The starting design was a helical minibinder of 68 residues directed at the gliding motility lipoprotein GldH from Bacteroidales. It could not be placed on the target with confidence. Every structure and binding outcome described here was computed, not measured.

Target sequence: MKSRFYLLAATLISILAGCDTSGEDTLYSNLPDEGWAYTDTLVFTPRPGAGPLSVAVRHDASYPYSNLWLEIAVTSGGKDISADTVNLTLCDPYGRWLGKGFGGSYQIEMPVARYIAIDSLTTLRVRHIMRCDTIIGIDQVGISHRLLQ

Starting design: SSLEEDERQYKKAMVDMTKELAKARGPGERLAAINKVLNKYQDKLSEEKAIQLVNNGLAMTAAIDAAQ

Predicted starting complex, target first:
């Protein structure tokens, strides 16, 4: 009986393309609370164009080191193009966090490349290269690419 | 002058761009070629010339793609 009244409410409500007035060109990946394993590569697909590239990290006070070493790899068309090592200094010699802080969370941004060209086939891959398997206290990693005209 | 030095570095960069793009086989290698030259010259060029270098490299890549 009632089966004649199917709920076809699985109609995909068209997500009207919300107007993103900010034009934000920063992409973020969240890391799990249990930590960031060195085998967990973060993947970003930024918009095509050329310009400066920066990496951003949000971390909390449980992060146990003063620095964060990252590898940032560029792949395009299925081919590895380059890989660069970046050393983010998160803490000064006096134990003070250098990032902008709110509510026990700190954010810092570091330039990676003054100019990098990205095409539509490019992915950026980020992993930590600390001398340990898993690091705690990293909440997010982001990539910012500003397009020059 | 600094303008003459900027032009000299740009001309060297364009020669390198031409050489690297001639060696590249496919879109991935062409992007690698552009970024290789850009990395070599990024601290030696004004912002204006760095933009011009990238735009010329991309235009050369587009011309190659169109000929295929």
């Amino acid at each position: 009986m009632k089966s004649r009244f199917y709920l076809l409410a699985a109609t995909l409500i068209s997500i009207l393309a919300g107007c993103d007035t900010s034009g934000e060109d920063t992409l973020y990946s969240n890391l799990p609370d249990e930590g960031w394993a060195y085998t967990d590569t973060l993947v970003f697909t930024p918009r095509p164009g050329a310009g400066p590239l920066s990496v951003a990290v949000r971390h909390d006070a449980s992060y146990p080191y003063s620095n964060l070493w990252l590898e940032i790899a560029v792949t395009s068309g299925g081919k590895d193009i380059s890989a660069d090592t970046v050393n983010l200094t998160l803490c000064d010699p006096y134990g003070r966090w250098l990032g902008k802080g709110f509510g026990g969370s700190y954010q810092i941004e570091m330039p990676v490349a003054r100019y990098i060209a990205i095409d539509s086939l490019t992915t950026l891959r980020v992993r930590h290269i600390m001398r340990c398997d898993t690091i705690i206290g990293i909440d997010q990693v982001g990539i910012s690419h500003r397009l020059l005209q | 002058s600094s303008l003459e030095e900027d032009e000299r570095q740009y001309k060297k960069a364009m020669v390198d761009m031409t050489k690297e793009l001639a060696k590249a086989r496919g879109p991935g290698e062409r992007l690698a070629a552009i970024n290789k030259v850009l990395n070599k010259y990024q601290d030696k060029l004004s912002e204006e010339k760095a933009i011009q270098l990238v735009n010329n490299g991309l235009a050369m890549t587009a011309a190659i793609d169109a000929a295929q």

Each trial was made from, and compared with, the best design so far, called the reference. Substitutions always refer to the binder.

## Trial 1: L31S

Binder Leu31, in helix 2, had no assignable contacts in the starting design. With L31S, predicted binding weakened. The variant also lacked a reliable placement, so contacts could not explain the result.

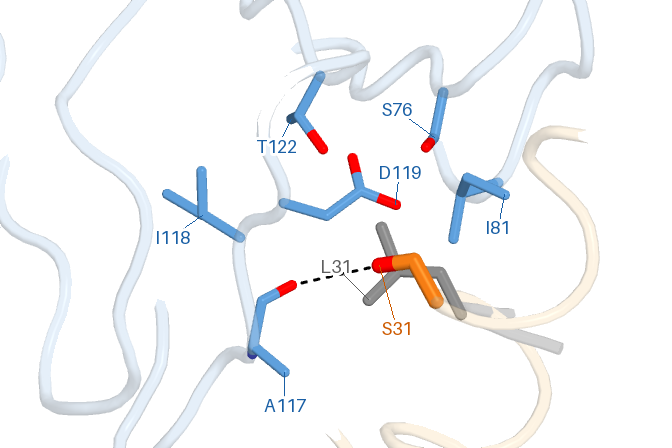
L31S (old side chain gray, new orange) near target Ile81, Ala117 and Asp119 (blue). Only one of the repeated predictions is pictured each time, with dashes for its possible hydrogen bonds; the description keeps to bonds found in a majority of the models.

## Trial 2: A32V/T61K

Neither binder Ala32 in helix 2 nor Thr61 in helix 3 had a defined partner. A32V/T61K was predicted to be favorable and became the reference. The binder now took a definite position, with Val32 against target Ile81 and Lys61 forming a salt bridge to target Asp119. Both the hydrophobic contact and the charge pair plausibly helped, but their contributions were not separated.

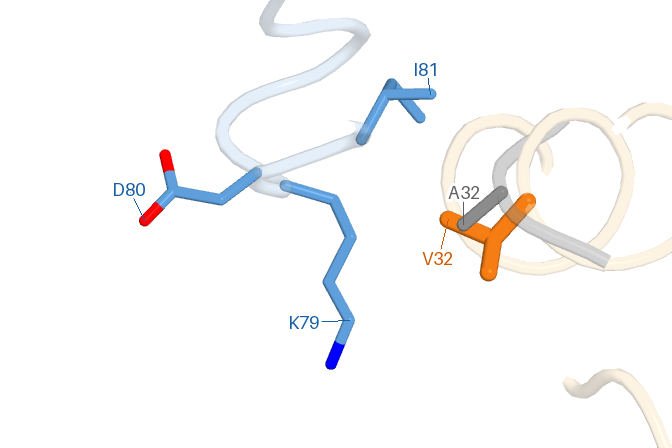
A32V beside target Lys79, Asp80 and Ile81.

## Trial 3: D65E

Binder Asp65, late in helix 3, made no persistent contact with the target. D65E moved predicted binding upward and was carried forward alongside A32V/T61K. The longer glutamate found no steady partner either, leaving the gain unexplained.

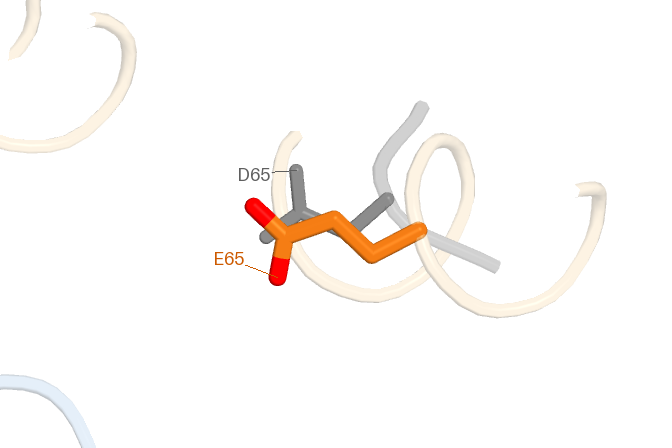
D65E, with no target residue close enough to be drawn.

## Trial 4: P27H

Binder Pro27, in helix 2, rested against target Leu121. For this binder, P27H hindered predicted binding. Histidine kept that contact, so the cause was unclear, although its polar ring may suit a leucine neighbor less well.

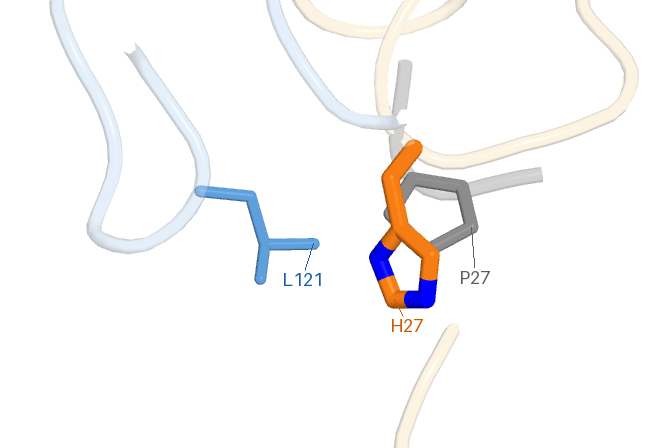
P27H beside target Leu121.

## Trial 5: D43S/L58F

Binder Asp43 in helix 2 formed a salt bridge with target Arg114, and Leu58 in helix 3 lay against target Gly49. With D43S/L58F, modelled binding weakened. Ser43 only grazed Arg114, while Phe58 kept Gly49 and also reached target Ala117. Losing the charge pair may have outweighed the added packing, or the ring itself may have fitted poorly.

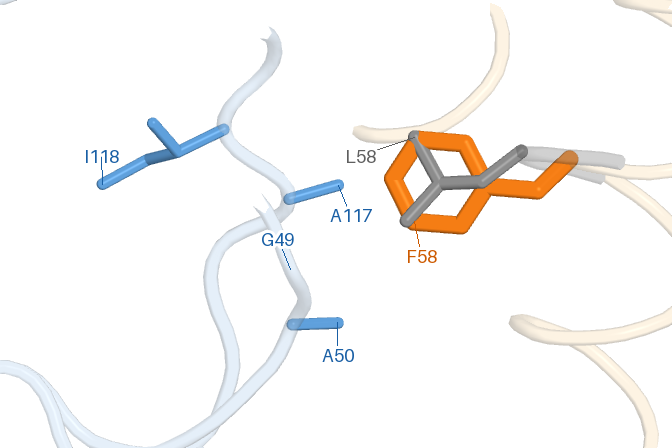
L58F among target Gly49, Ala50, Ala117 and Ile118.

## Trial 6: L31V/Q42A

In helix 2, binder Leu31 nestled among target Ser76, Ile81, Ala117, Ile118 and Asp119. Binder Gln42 touched target Tyr115 and made a backbone hydrogen bond to target Arg114. The prediction for L31V/Q42A was unfavorable. Val31 retained only Asp119, and Ala42 scarcely reached Arg114. Binder Glu29 and Asn35 also lost their packing against target Lys79 and Ile81, respectively. The shorter side chains probably left the interface underfilled, though neither was tested alone.

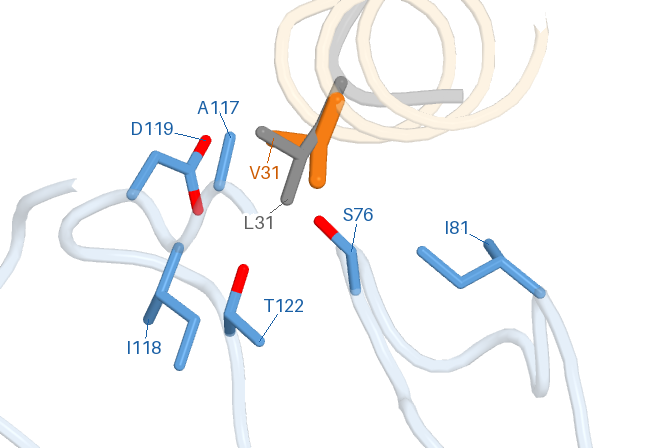
L31V near target Ser76, Ile81, Ala117 and Asp119.

## Trial 7: N55D

Binder Asn55, in helix 3, lightly brushed target Leu148 and Gln149. N55D shifted computed binding downward. Asp55 had no lasting target contact, although binder Glu47 gained packing against target Tyr115. Aspartate adds a charge and lacks the hydrogen-bond donor of asparagine, either of which could have been costly.

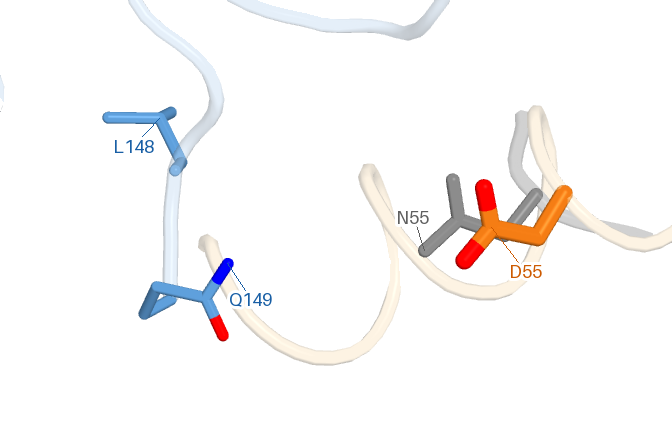
N55D near target Leu148 and Gln149.

## Trial 8: L38R/I51K

Binder Leu38 in helix 2 leaned on target Tyr115, and Ile51 in helix 3 on target Leu148. L38R/I51K greatly hindered predicted binding. The binder could no longer be positioned reliably. Putting positive charges into hydrophobic contacts was the likely cause, because charged groups are costly to remove from water.

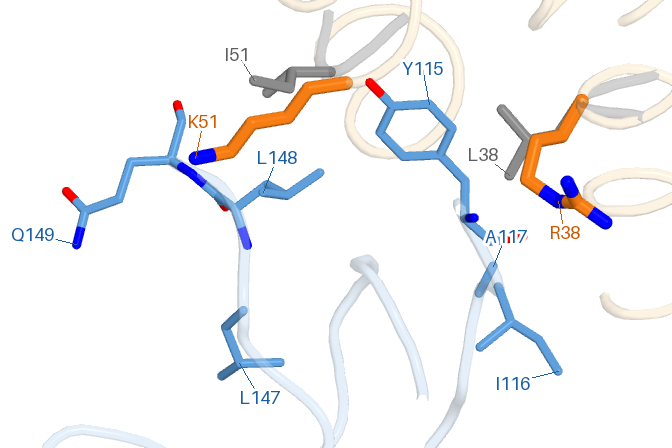
L38R/I51K, laid onto the earlier design's pose, near target Tyr115, Ile116 and Leu148.

## Trial 9: L58I

Binder Leu58 sat against target Gly49. With L58I, predicted binding declined. Ile58 lost that contact and only skimmed target Ala50 and Ala117. The two side chains are equal in size, so shape probably mattered: isoleucine branches nearer the backbone and may not reach the same surface.

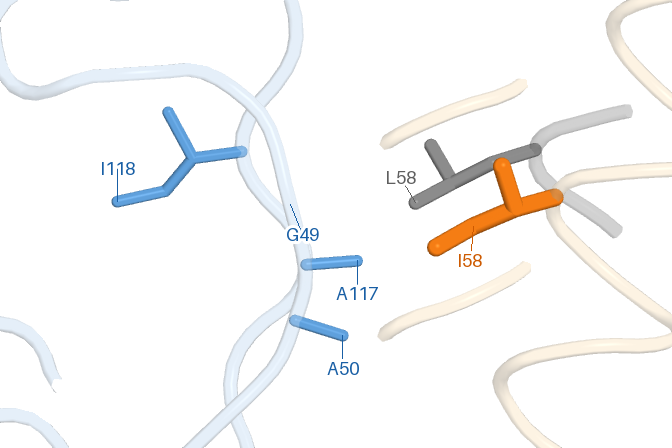
L58I among target Gly49, Ala50, Ala117 and Ile118.

## Trial 10: V54T

Binder Val54, in helix 3, contacted target Ala50 and Ala117. V54T was computed to be unfavorable. Thr54 kept both partners, while binder Leu38 gained target Ile116 and binder Asn35 lost target Ile81. Threonine has roughly the shape of valine, so the penalty may have come from placing a hydroxyl between nonpolar residues.

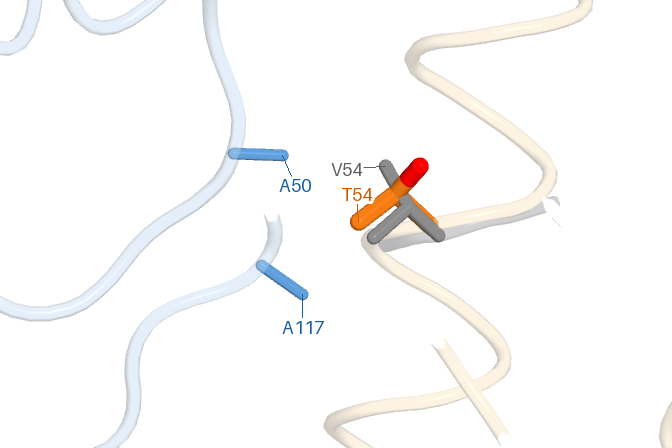
V54T beside target Ala50 and Ala117.

## Trial 11: E29F/V32L

In helix 2, binder Glu29 lay against target Lys79 in a salt bridge, and Val32 touched target Ile81. The predicted direction for E29F/V32L was downward. Phe29 had no steady partner, Leu32 made only glancing contact with target Ile81 and Ser82, and binder Asn35 lost Ile81. The added hydrophobic bulk apparently replaced neither the charge pair nor the fit of valine.

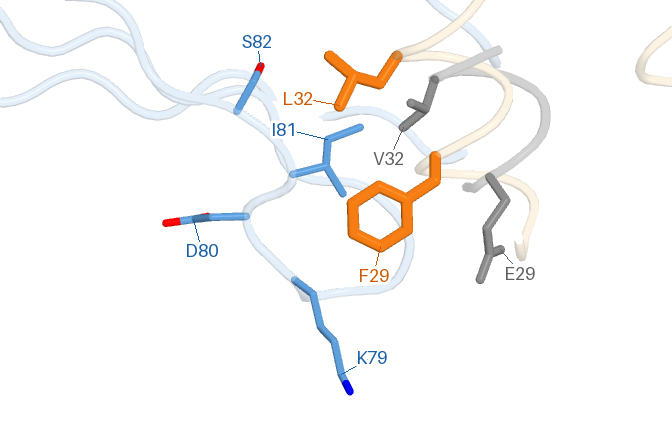
E29F/V32L near target Lys79, Asp80, Ile81 and Ser82.

## Trial 12: E29R

Binder Glu29, the partner of target Lys79, was next changed alone. For this binder, E29R hindered modelled binding. Arg29 put a positive charge close to the lysine, and binder Asn35 again lost target Ile81. Exchanging attraction for repulsion was the simplest explanation.

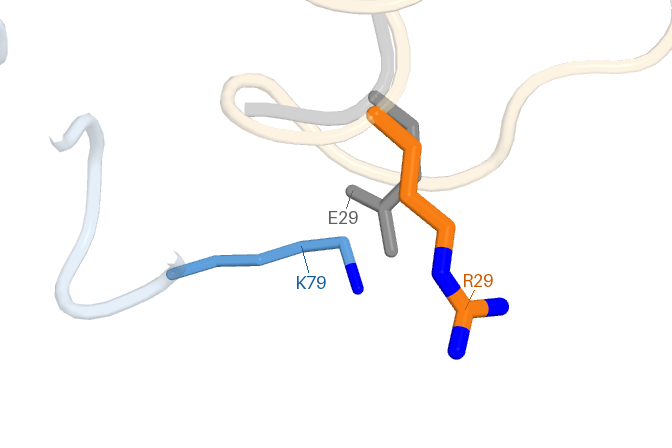
E29R beside target Lys79.

## Trial 13: L38Y

Binder Leu38 rested on target Tyr115. With L38Y, predicted binding weakened. Tyr38 kept the contact, but its surroundings rearranged. Binder Ile51 and Val54 gained Tyr115 as binder Ala50 lost it, and binder Gln42 exchanged its backbone hydrogen bond to target Arg114 for another hydrogen bond to that residue. Binder Asn35 stopped packing against target Ala117. The larger ring may have displaced its neighbors.

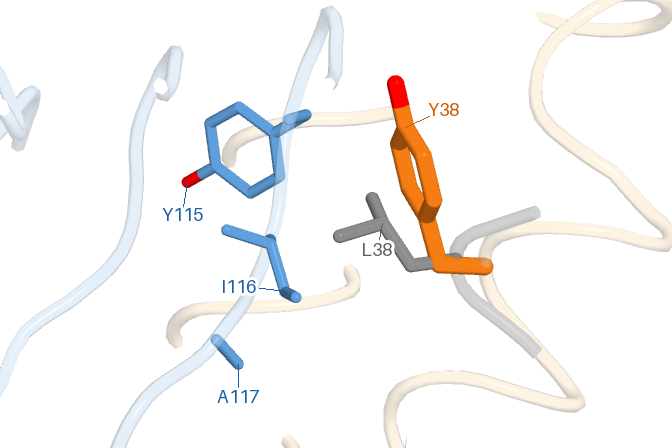
L38Y beside target Tyr115, Ile116 and Ala117.

## Trial 14: K61Y

Binder Lys61 formed a salt bridge with target Asp119. K61Y had essentially no predicted effect, and the reference kept lysine. Tyr61 hardly reached Asp119, binder Val54 traded target Ala50 for Tyr115, and binder Glu29 lost its packing and salt bridge with target Lys79. Both charge pairs thus seemed dispensable in this variant, although the contacts did not establish what compensated.

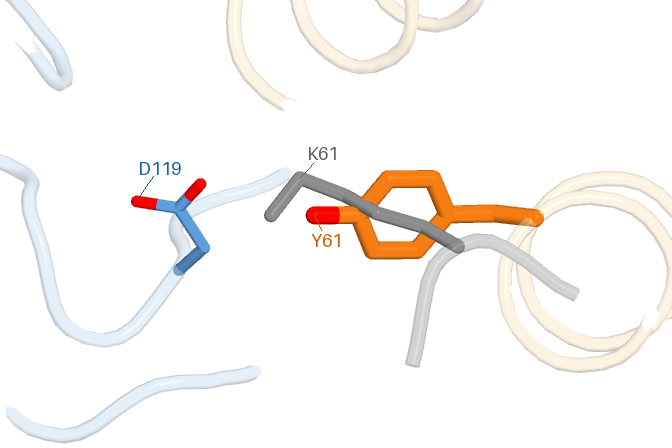
K61Y beside target Asp119.

## Trial 15: N35V/I51M

Binder Asn35, in helix 2, touched target Ile81 and Ala117 and hydrogen-bonded to the Ala117 backbone. Binder Ile51 contacted target Leu148. N35V/I51M sent computed binding downward. Met51 retained Leu148, whereas Val35 had only marginal contact with Ala117. The valine side chain cannot hydrogen-bond, which made position 35 the likelier cause, though it was not isolated.

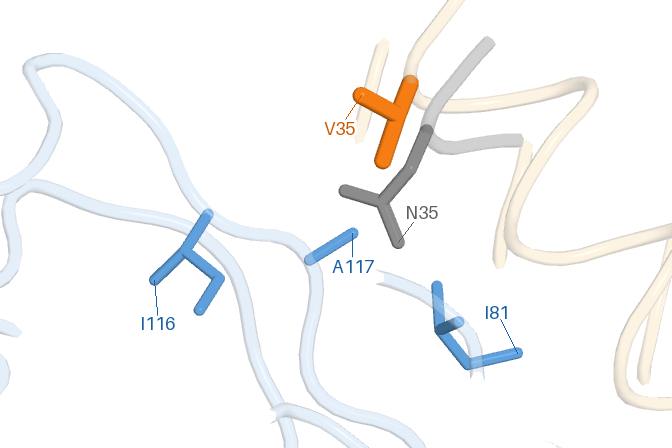
N35V near target Ile81, Ile116 and Ala117.

## Trial 16: L38R/L58I

Binder Leu38 and Leu58 lay against target Tyr115 and Gly49, respectively. L38R/L58I severely hindered predicted binding. No dependable placement remained. Since L58I alone had cost less and preserved a placement, the additional damage probably came from arginine at the hydrophobic position 38, consistent with trial 8.

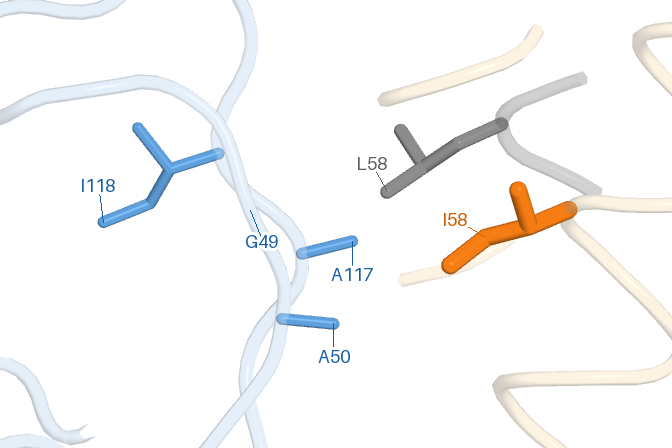
L58I near target Gly49, Ala50, Ala117 and Ile118.

## Trial 17: L31W

Binder Leu31 occupied the site lined by target Ser76, Ile81 and Ala117 to Asp119. With L31W, predicted binding weakened sharply. The binder lost its defined position, probably because tryptophan was too bulky. Together with the serine and valine variants, this suggested a site matched to the size of leucine.

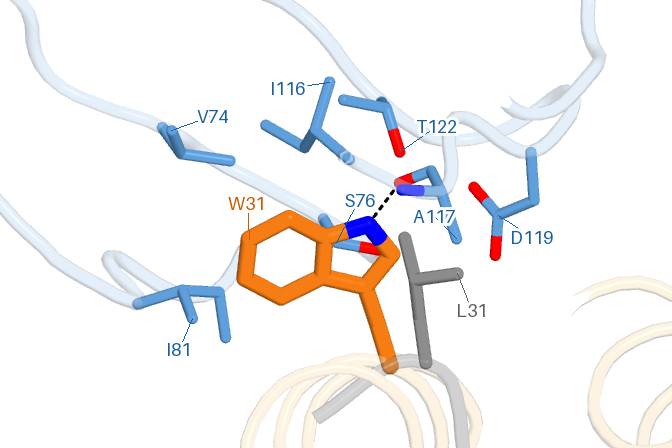
L31W among target Val74, Ser76, Ile81, Ala117 and Asp119.

## Trial 18: V54G

Binder Val54 sat against target Ala50 and Ala117. V54G was predicted to be strongly favorable and became the reference. Gly54 made little contact with either alanine, but binder Leu38 gained target Ile116, and binder Glu47 gained packing against target Tyr115 and a salt bridge to target Arg146. Binder Gln42 lost its backbone hydrogen bond to target Arg114. Although glycine usually destabilizes helices, removing the side chain may have let helix 3 settle closer, which the valine-sized threonine would not have allowed.

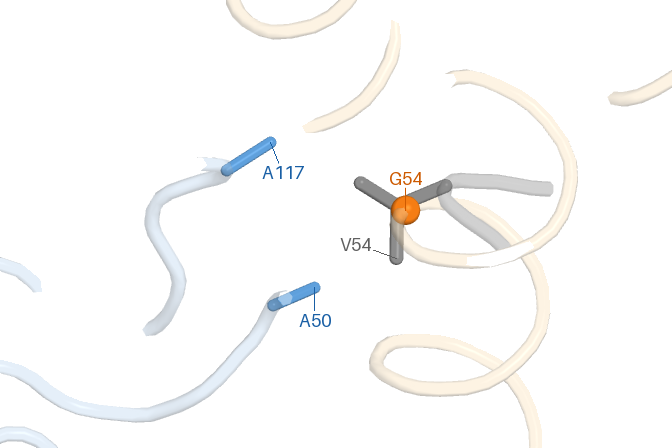
V54G beside target Ala50 and Ala117.

## The final design and what the predictions favor

The best design carried A32V/V54G/T61K/D65E. Its predicted binding was far better than that of the start, and its interface was modelled with confidence.

Final design: SSLEEDERQYKKAMVDMTKELAKARGPGERLVAINKVLNKYQDKLSEEKAIQLGNNGLAMKAAIEAAQ

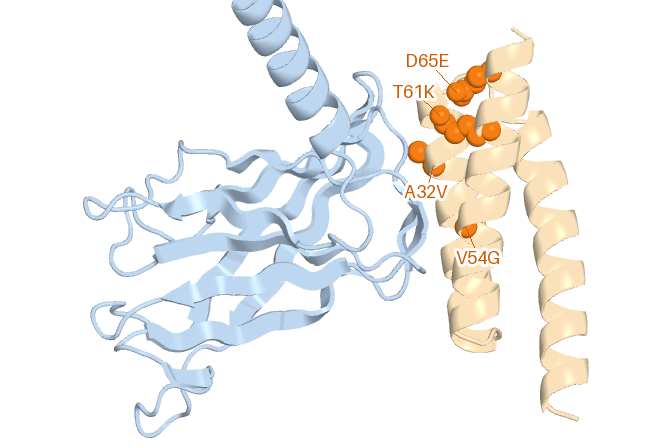
The final complex, with the target pale blue, the binder pale orange and the side chains that differ from the start as orange spheres.

The modelled interface centered on target Arg114 to Asp119, engaged by binder helices 2 and 3. In its core, the predictions favored medium-sized aliphatic side chains on the binder: Leu31 against target Ala117 and Asp119, Val32 against target Ile81, Leu38 against target Tyr115 and Ile116, Ile51 against target Gly51, Tyr115 and Leu148, and Leu58 against target Gly49 and Ala117 to Asp119. They also favored neutral amides at binder Asn35 and Asn55, which hydrogen-bonded to the backbones of target Ala117 and Ala50, respectively. The evidence for positions 32, 35 and 51 came only from paired substitutions.

Around this core, binder Glu29, Asp43, Glu47 and Lys61 met opposite charges on target Lys79, Arg114, Arg146 and Asp119, respectively, although tyrosine served about as well at position 61. Binder Pro27 and Glu65 were preferred without a clear structural reason.

Overall, the predictions favored a closely fitting aliphatic core, complementary charges around it, and glycine at binder position 54. They argued against a much larger or smaller residue at 31, arginine or tyrosine at 38, isoleucine at 58, aspartate at 55, and a positive charge facing target Lys79.